# Nanobody design against a DUF971 domain-containing protein from Nannocystis

Target sequence: MTVPVDLAHHVRDNALEIAWADGLRVRLPVPLLRGWCPCATCQGHAPGLRFHDHGDAITLGHAEEVGAYALGLRFSDGHDSGIFSWSFLRALAEGREPQRV

Starting nanobody, numbered sequentially along the chain: QVQLQESGGGLVQPGGSLRLSCSASGSVLRILFMGWYRQALGKQRELVANIFIGDFTAYIDSVKGRFTISRDNAKNMVYLQMNSLKPEDTAVYFCNANIVPRGGYSPNPFYWGQGTQVTVSS

This is the structural model for those sequences.
């Protein structure tokens, strides 16, 4: 199941906490989320994903659900084009390669 | 360029302990997370534990309280201390990592080791 049951922004830890019904609960650091942003501006059209380091000072300004399938994130550097599907976030939480589409 | 090597597997009696190690070598600029998966015979590979940049950890429910993941950033090492082992923990344990190589780009930045066998048997 890729849809989470709990979602929390931990401002002091600078992390997004996500929990799933199967018991996995993880805090994903916001700089990690920013660096793996799946949008076309960040990743281009080449196959595979690339991490783009924006530094450890990046924070999360806003998060909103997009339909029933994803989370839209706005970061402190003004970047807001990232749509992180629940399956994408689950893959990051597990240390697996996520799918961009 | 980047290689992961596991060690520390073996045969142990139920209730015993093992400590797994994984080293990352090669052109490593930055490790974003490291962790452990396991695959029992006839089963799918499953997450056991991860440790992320900033020392945030995650564990599956069946190992919470028994397993502890830790890392040594200076040596590019991750460890899994496994206590109170049960026959159900028998599996090949794989180290995985998300690594930024020197040069900053990789078409596949997710790396896997070859695995180490853990057998918990009377």
């Amino acid at each position: 199941m890729t849809v989470p049951v709990d979602l929390a922004h931990h401002v002091r830890d600078n992390a997004l906490e996500i929990a799933w019904a199967d018991g996995l609960r993880v805090r994903l650091p916001v700089p990690l989320l920013r660096g793996w942003c799946p949008c076309a501006t960040c990743q281009g059209h080449a196959p595979g994903l690339r991490f783009h380091d924006h530094g450890d000072a990046i924070t999360l300004g806003h998060a909103e659900e997009v339909g029933a399938y994803a989370l839209g994130l706005r970061f402190s550097d003004g970047h807001d084009s990232g749509i992180f599907s629940w399956s994408f976030l689950r893959a990051l939480a597990e240390g697996r390669e996520p799918q961009r589409v | 360029q980047v290689q992961l090597q596991e060690s520390g597997g073996g045969l142990v009696q139920p209730g015993g302990s093992l400590r797994l190690s994984c080293s990352a070598s090669g052109s490593v600029l930055r490790i974003l997370f490291m962790g452990w998966y396991r695959q029992a015979l006839g089963k799918q590979r499953e997450l056991v534990a991860n440790i992320f940049i900033g020392d945030f950890t995650a564990y599956i429910d069946s190992v919470k309280g028994r397993f502890t993941i830790s890392r040594d950033n200076a040596k590019n090492m991750v460890y899994l201390q496994m206590n109170s082992l049960k026959p159900e923990d028998t599996a090949v344990y794989f180290c995985n990592a998300n690594i930024v190589p020197r040069g900053g780009y990789s078409p596949n930045p997710f790396y896997w080791g070859q695995g180490t066998q853990v057998t918990v048997s009377s």

All structures and binding outcomes described here were computed predictions, not measurements.

## 1. F110→R

With F110→R on the binder, predicted binding fell relative to the parent sequence, here the starting nanobody. F110, in CDR3, had rested against target W36, R96, E97 and P98, and the arginine design could not be placed reliably. A flexible, charged side chain was probably a poor replacement for a flat ring against tryptophan and proline. The substitution was discarded.

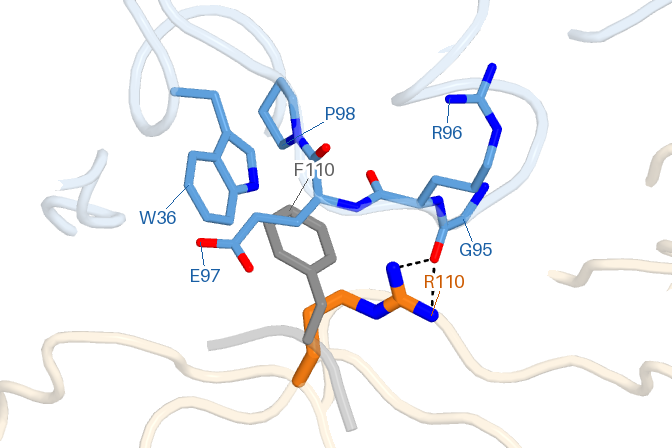
F110→R beside target W36, G95, R96, E97 and P98, with the old side chain gray, the new one orange and target residues blue. Here and below, any dashes link polar atoms that lie close in one sampled model; the text follows the consensus of the predictions, so the two can differ.

## 2. F56→Y, N96→Q and F110→L

The F56→Y, N96→Q, F110→L form of the binder was predicted to grip the target less tightly. In the parent sequence, F56 of CDR2 lay against target D13, A15, R27 and P29, while N96 of CDR3 hydrogen-bonded to the backbone of target G95. The design added a hydroxyl, lengthened the amide side chain and removed the ring at 110. Its binding mode was uncertain, no single change could be blamed, and none was kept.

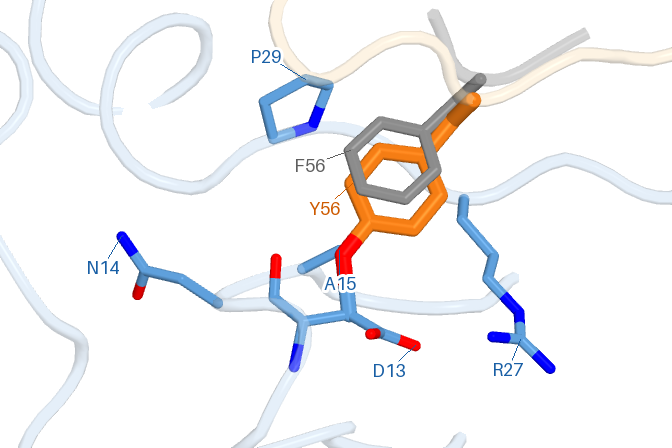
F56→Y beside target D13, N14, A15, R27 and P29.

## 3. S106→G and N108→V

Once S106→G and N108→V were introduced into CDR3, the modelled interaction strengthened. Binder N108 had only grazed target E97, whereas V108 nestled against target W36 and F51 and formed a backbone-to-backbone hydrogen bond with target L49. Position 106 stayed peripheral. Binder F110 also reached target G95, although binder N50 lost its bond to the target E94 backbone and binder Y105 stopped packing against target R50.

Placing a nonpolar side chain against aromatic rings plausibly helped, but glycine might also have let the loop rearrange, and neither change was tested alone. This design became the parent sequence.

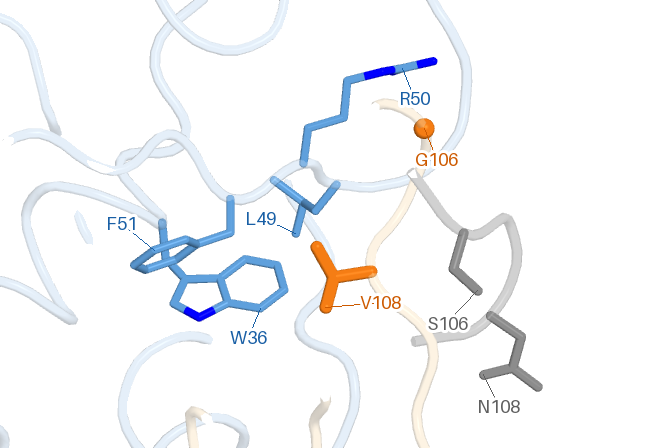
N108→V and S106→G near target W36, L49, R50 and F51, with the old binder superimposed on the new pose.

## 4. F56→G

F56→G was predicted to be strongly affinity-reducing. Glycine removed the whole side chain that had covered target D13, A15, R27 and P29, and no dependable complex emerged. The ring probably supplied important buried surface, though glycine could also have loosened CDR2. F56 was retained.

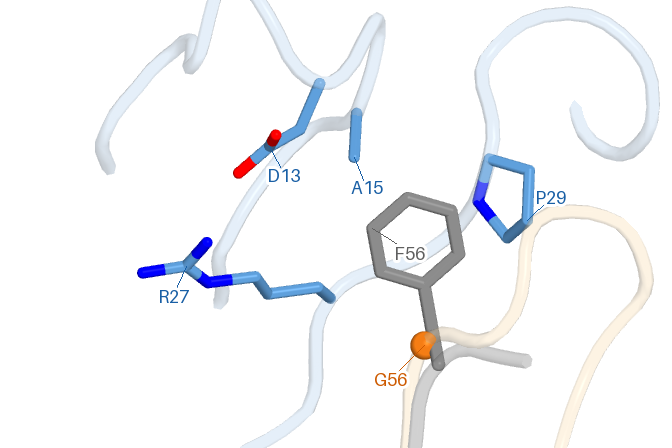
F56→G beside target D13, A15, R27 and P29.

## 5. P107→Y

Against the parent sequence, P107→Y was equivalent in predicted binding. Proline and tyrosine at this CDR3 position both leaned on G48 in a target loop, so the larger ring found no new partner. The parent sequence stood.

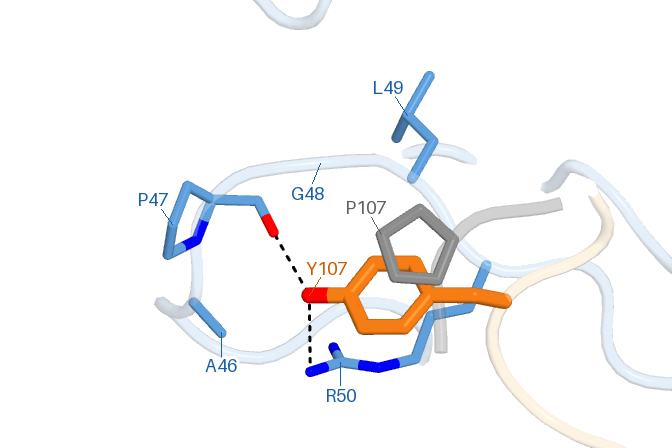
P107→Y beside target A46, P47, G48, L49 and R50.

## 6. Y105→G and P107→R

With Y105→G and P107→R on the binder, predicted binding stayed about level. The backbone of binder Y105 had hydrogen-bonded to target R50, but G105 made no lasting contact. Binder R107 traded the contact with target G48 for a salt bridge to target E97, and binder N98 gained a hydrogen bond to target W36. Gains and losses may have cancelled, or all may have been minor. The pair was not adopted.

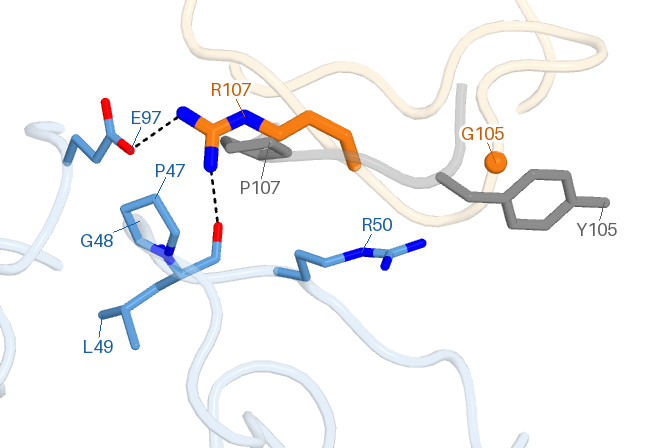
P107→R and Y105→G near target P47, G48, L49, R50 and E97.

## 7. A58→Y

The A58→Y form was predicted to hold the target far less tightly. The methyl group of A58, in CDR2, had sat against V26 on a target strand, and the tyrosine design had no well-defined position on the target. The likeliest explanation was too little room for a ring. A58 was retained.

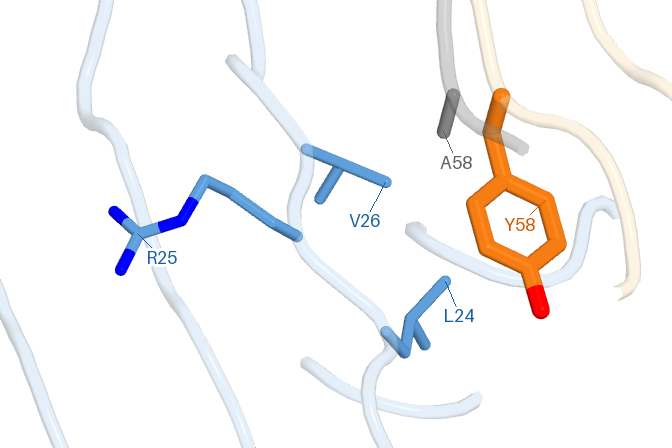
A58→Y beside target L24, R25 and V26.

## 8. P107→I

After P107→I was introduced, the modelled interaction persisted at about the same strength. Isoleucine lay against target R50 instead of G48, and binder G106 gained a backbone-to-backbone hydrogen bond with target F51. This stretch of CDR3 apparently could rearrange its contacts with little consequence. The parent sequence was unchanged.

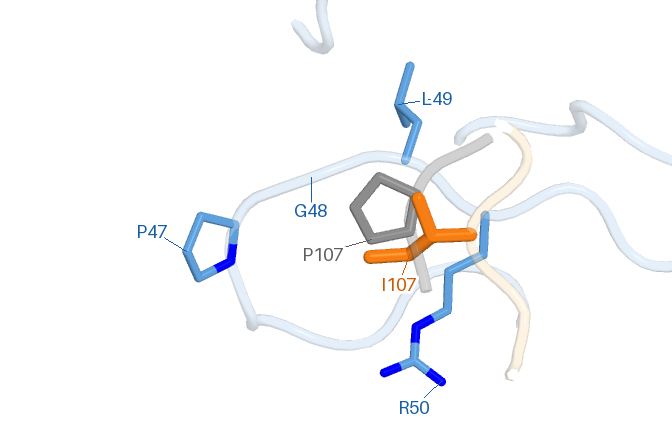
P107→I beside target P47, G48, L49 and R50.

## 9. R30→S

R30→S was strongly affinity-reducing in the prediction. R30, in CDR1, had formed salt bridges with target loop residues D53 and D56; with serine, the binder could not be positioned with confidence. Short and neutral, serine offered neither the reach nor the charge that this acidic pair appeared to need. It was rejected.

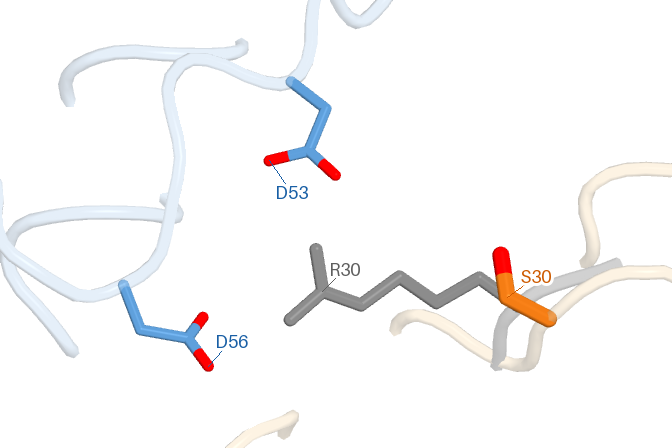
R30→S beside target D53 and D56.

## 10. F52→Y, G104→S and F110→Y

The combination of F52→Y, G104→S and F110→Y gave much weaker predicted binding than the parent sequence. Binder F52, in CDR2, had occupied a hydrophobic patch of target V26, L28, P29, L32, L92 and A93. Binder F110 had covered target W36, G95, R96 and E97, while G104 of CDR3 had no stable partner. The new binding mode was unresolved. Burying hydroxyls at either aromatic site could have been costly, but the three effects were inseparable, and all three substitutions were dropped.

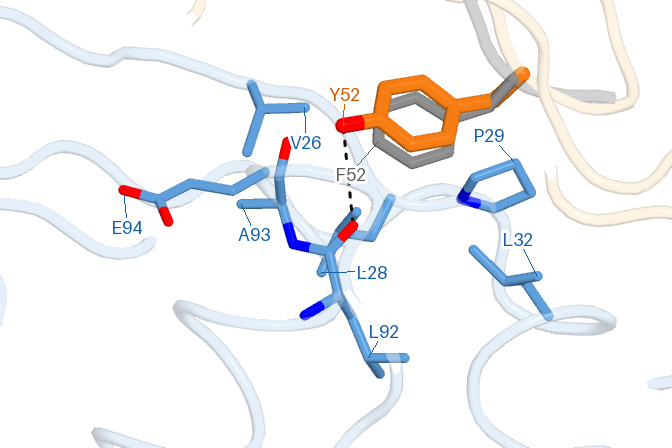
F52→Y beside target V26, L28, P29, L32, L92, A93 and E94.

## 11. Y59→A

With Y59→A on the binder, predicted binding was essentially flat. This CDR2 tyrosine had merely brushed target L24, and alanine made no persistent contact. Unlike the ring at 56, this one seemed dispensable for binding. The parent sequence stayed in place.

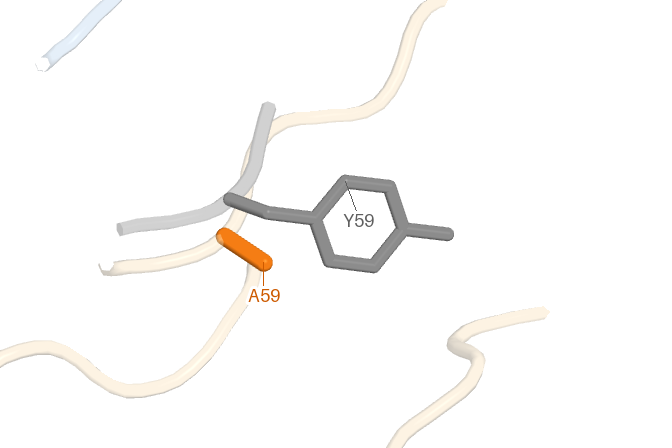
Y59→A, with no target residue close enough to be drawn.

## 12. F52→W and F56→Q

The F52→W, F56→Q form was predicted to grip the target far less tightly. Both phenylalanines had touched target P29, with F52 extending over the hydrophobic patch and F56 toward target R27. No convincing complex was obtained. Tryptophan may have crowded the first site, glutamine may have covered the second poorly, or both. Neither was kept.

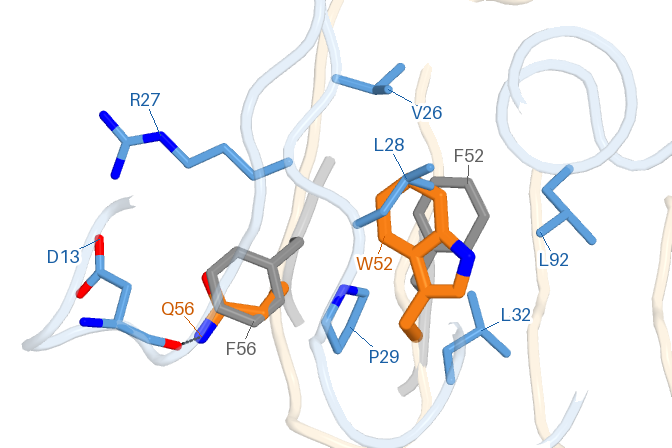
F52→W and F56→Q near target D13, V26, R27, L28, P29, L32 and L92.

## 13. R30→K, F33→M and P107→R

Once R30→K, F33→M and P107→R were introduced, the modelled interaction strengthened greatly. In CDR1, K30 kept the positive charge and bridged to target D53, though not to D56. M33 touched target G95, where phenylalanine had touched both E94 and G95. In CDR3, R107 lay against target R50 instead of G48, and binder G106 gained a backbone-to-backbone bond with target F51.

These modest shifts did not explain so large a gain. Similar CDR3 contacts had brought no benefit in design 8, which hinted at a role for CDR1, but no substitution was isolated. All three entered the parent sequence.

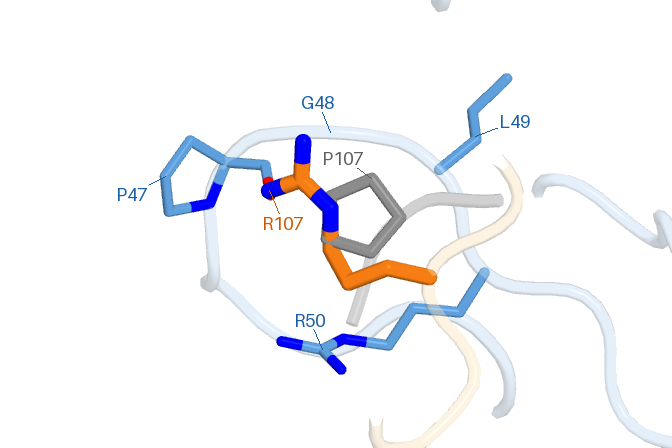
P107→R beside target P47, G48, L49 and R50.

## 14. F56→L, Y105→F and G106→R

Together, F56→L, Y105→F and G106→R were predicted to be affinity-reducing. Binder L56 still met target D13, R27 and P29 but missed A15. Binder F105 lost the backbone bond to target R50. Binder R106 lost the bond to target F51 and pressed against target R50, bringing positive charges together.

Meanwhile, binder R107 left target R50 to touch G48 and form a salt bridge with E97, and binder N98 hydrogen-bonded to target W36. Repulsion, lost backbone bonds or reduced coverage at 56 could have outweighed these gains. The design was set aside.

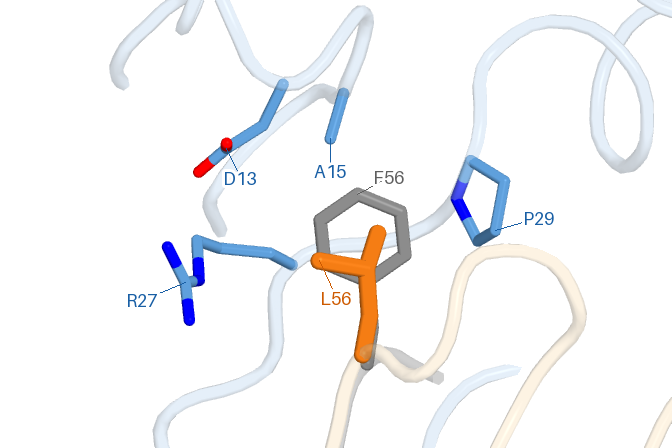
F56→L beside target D13, A15, R27 and P29.

## 15. Y59→L, N98→L and F110→W

Relative to the parent sequence, Y59→L, N98→L and F110→W gave weaker predicted binding. Binder position 59 remained marginal. In CDR3, L98 settled against target W36, which asparagine had only skimmed, and V100 gained contact with target F51. However, binder W110 kept only target G95, R96 and E97, losing W36 and P98. Binder L32 also left target W36, and the backbone bonds from binder Y105 and G106 disappeared. Extra bulk may have disturbed the fit around the target tryptophan. None of the three was retained.

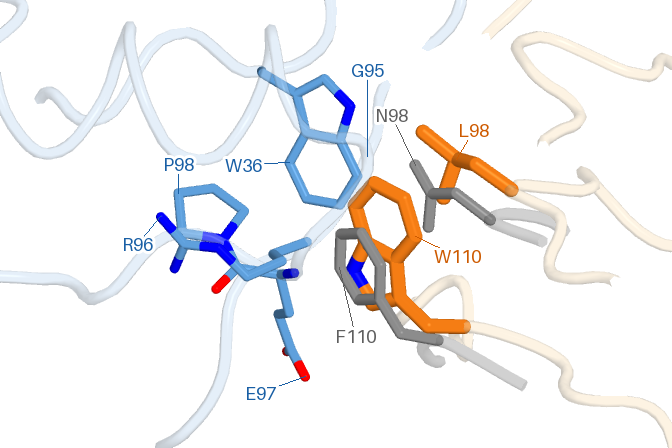
F110→W and N98→L near target W36, G95, R96, E97 and P98.

## 16. I53→D

With I53→D on the binder, predicted binding rose. This CDR2 isoleucine had touched target P29 and L32; the aspartate gave up those contacts and sat near the like charge of target D56. Binder V100 gained contact with target F51, but binder L32 parted from target L32 and W36, and binder G106 lost its bond to target F51. The contacts, mostly losses, did not account for the improvement. This design became the parent sequence.

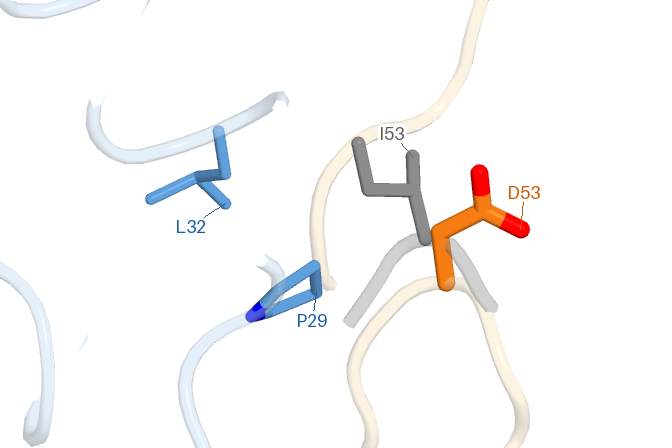
Binder I53→D beside target P29 and L32.

## 17. F52→Y

The F52→Y form was predicted to grip the target less tightly. Tyrosine still lay against target V26, L28, P29 and L32, and it hydrogen-bonded to the backbone of target L92 and A93, no longer packing against A93. Binder L32 regained target L32 and binder N50 bonded to the target E94 backbone, while binder V100 lost target F51. The new hydrogen bonds may not have repaid the cost of fitting a hydroxyl into a snug, nonpolar site. F52 was retained.

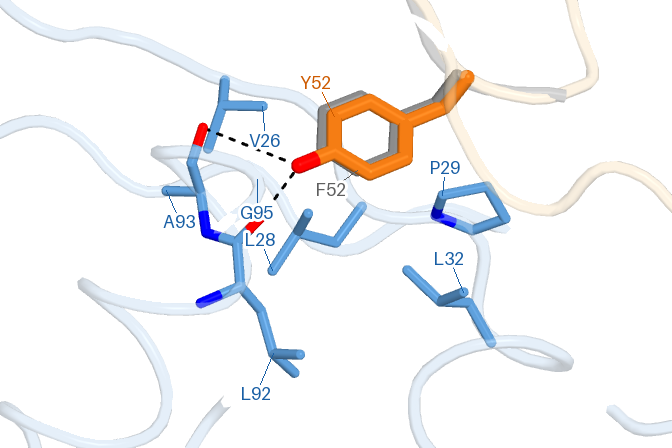
F52→Y beside target V26, L28, P29, L32, L92, A93 and G95.

## What the target wanted from a binder

Design 16 was the best overall, carrying R30→K, F33→M, I53→D, S106→G, P107→R and N108→V. Its interface was modelled with confidence, and its predicted binding was far better than that of the starting nanobody.

Final sequence: QVQLQESGGGLVQPGGSLRLSCSASGSVLKILMMGWYRQALGKQRELVANIFDGDFTAYIDSVKGRFTISRDNAKNMVYLQMNSLKPEDTAVYFCNANIVPRGGYGRVPFYWGQGTQVTVSS

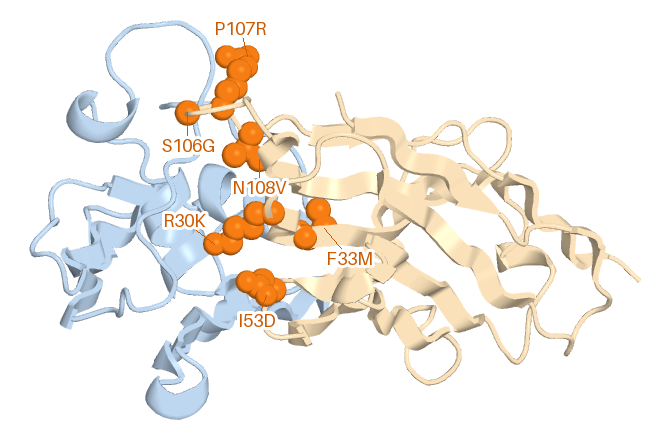
The final complex, with the target pale blue, the binder pale orange and side chains that differ from the start shown as orange spheres.

The predictions favored phenylalanine at three binder positions: 52 on the hydrophobic patch around target V26, L28 and L32; 56 over target R27 and P29; and 110 against target W36 and P98. Every design that replaced one fared worse, although only F52→Y, F56→G and F110→R were tested alone. They also favored a small residue at 58, facing target V26, and a long, positive side chain at 30, where the final lysine bridged both target D53 and D56.

Around these anchors, binder Y37, N50, K64 and N96 hydrogen-bonded to the target backbone at E94, A93, G23 and G95, respectively. Nonpolar support came from binder L32 and V100 against target F51, binder M33 against target G95, and binder L47 against target L24 and E94. Binder positions 59 and 107 tolerated variety, and 53 preferred aspartate to isoleucine for unclear reasons. V108 arrived with an improvement, but its contacts were not among those defining the final interface.

The predictions argued against bulk at binder position 58, loss of charge at 30, a hydroxyl at 52, and replacement of the rings at 56 and 110. Added hydrogen bonds and salt bridges did not reliably improve a design; preserving the fit of the anchors appeared to matter more.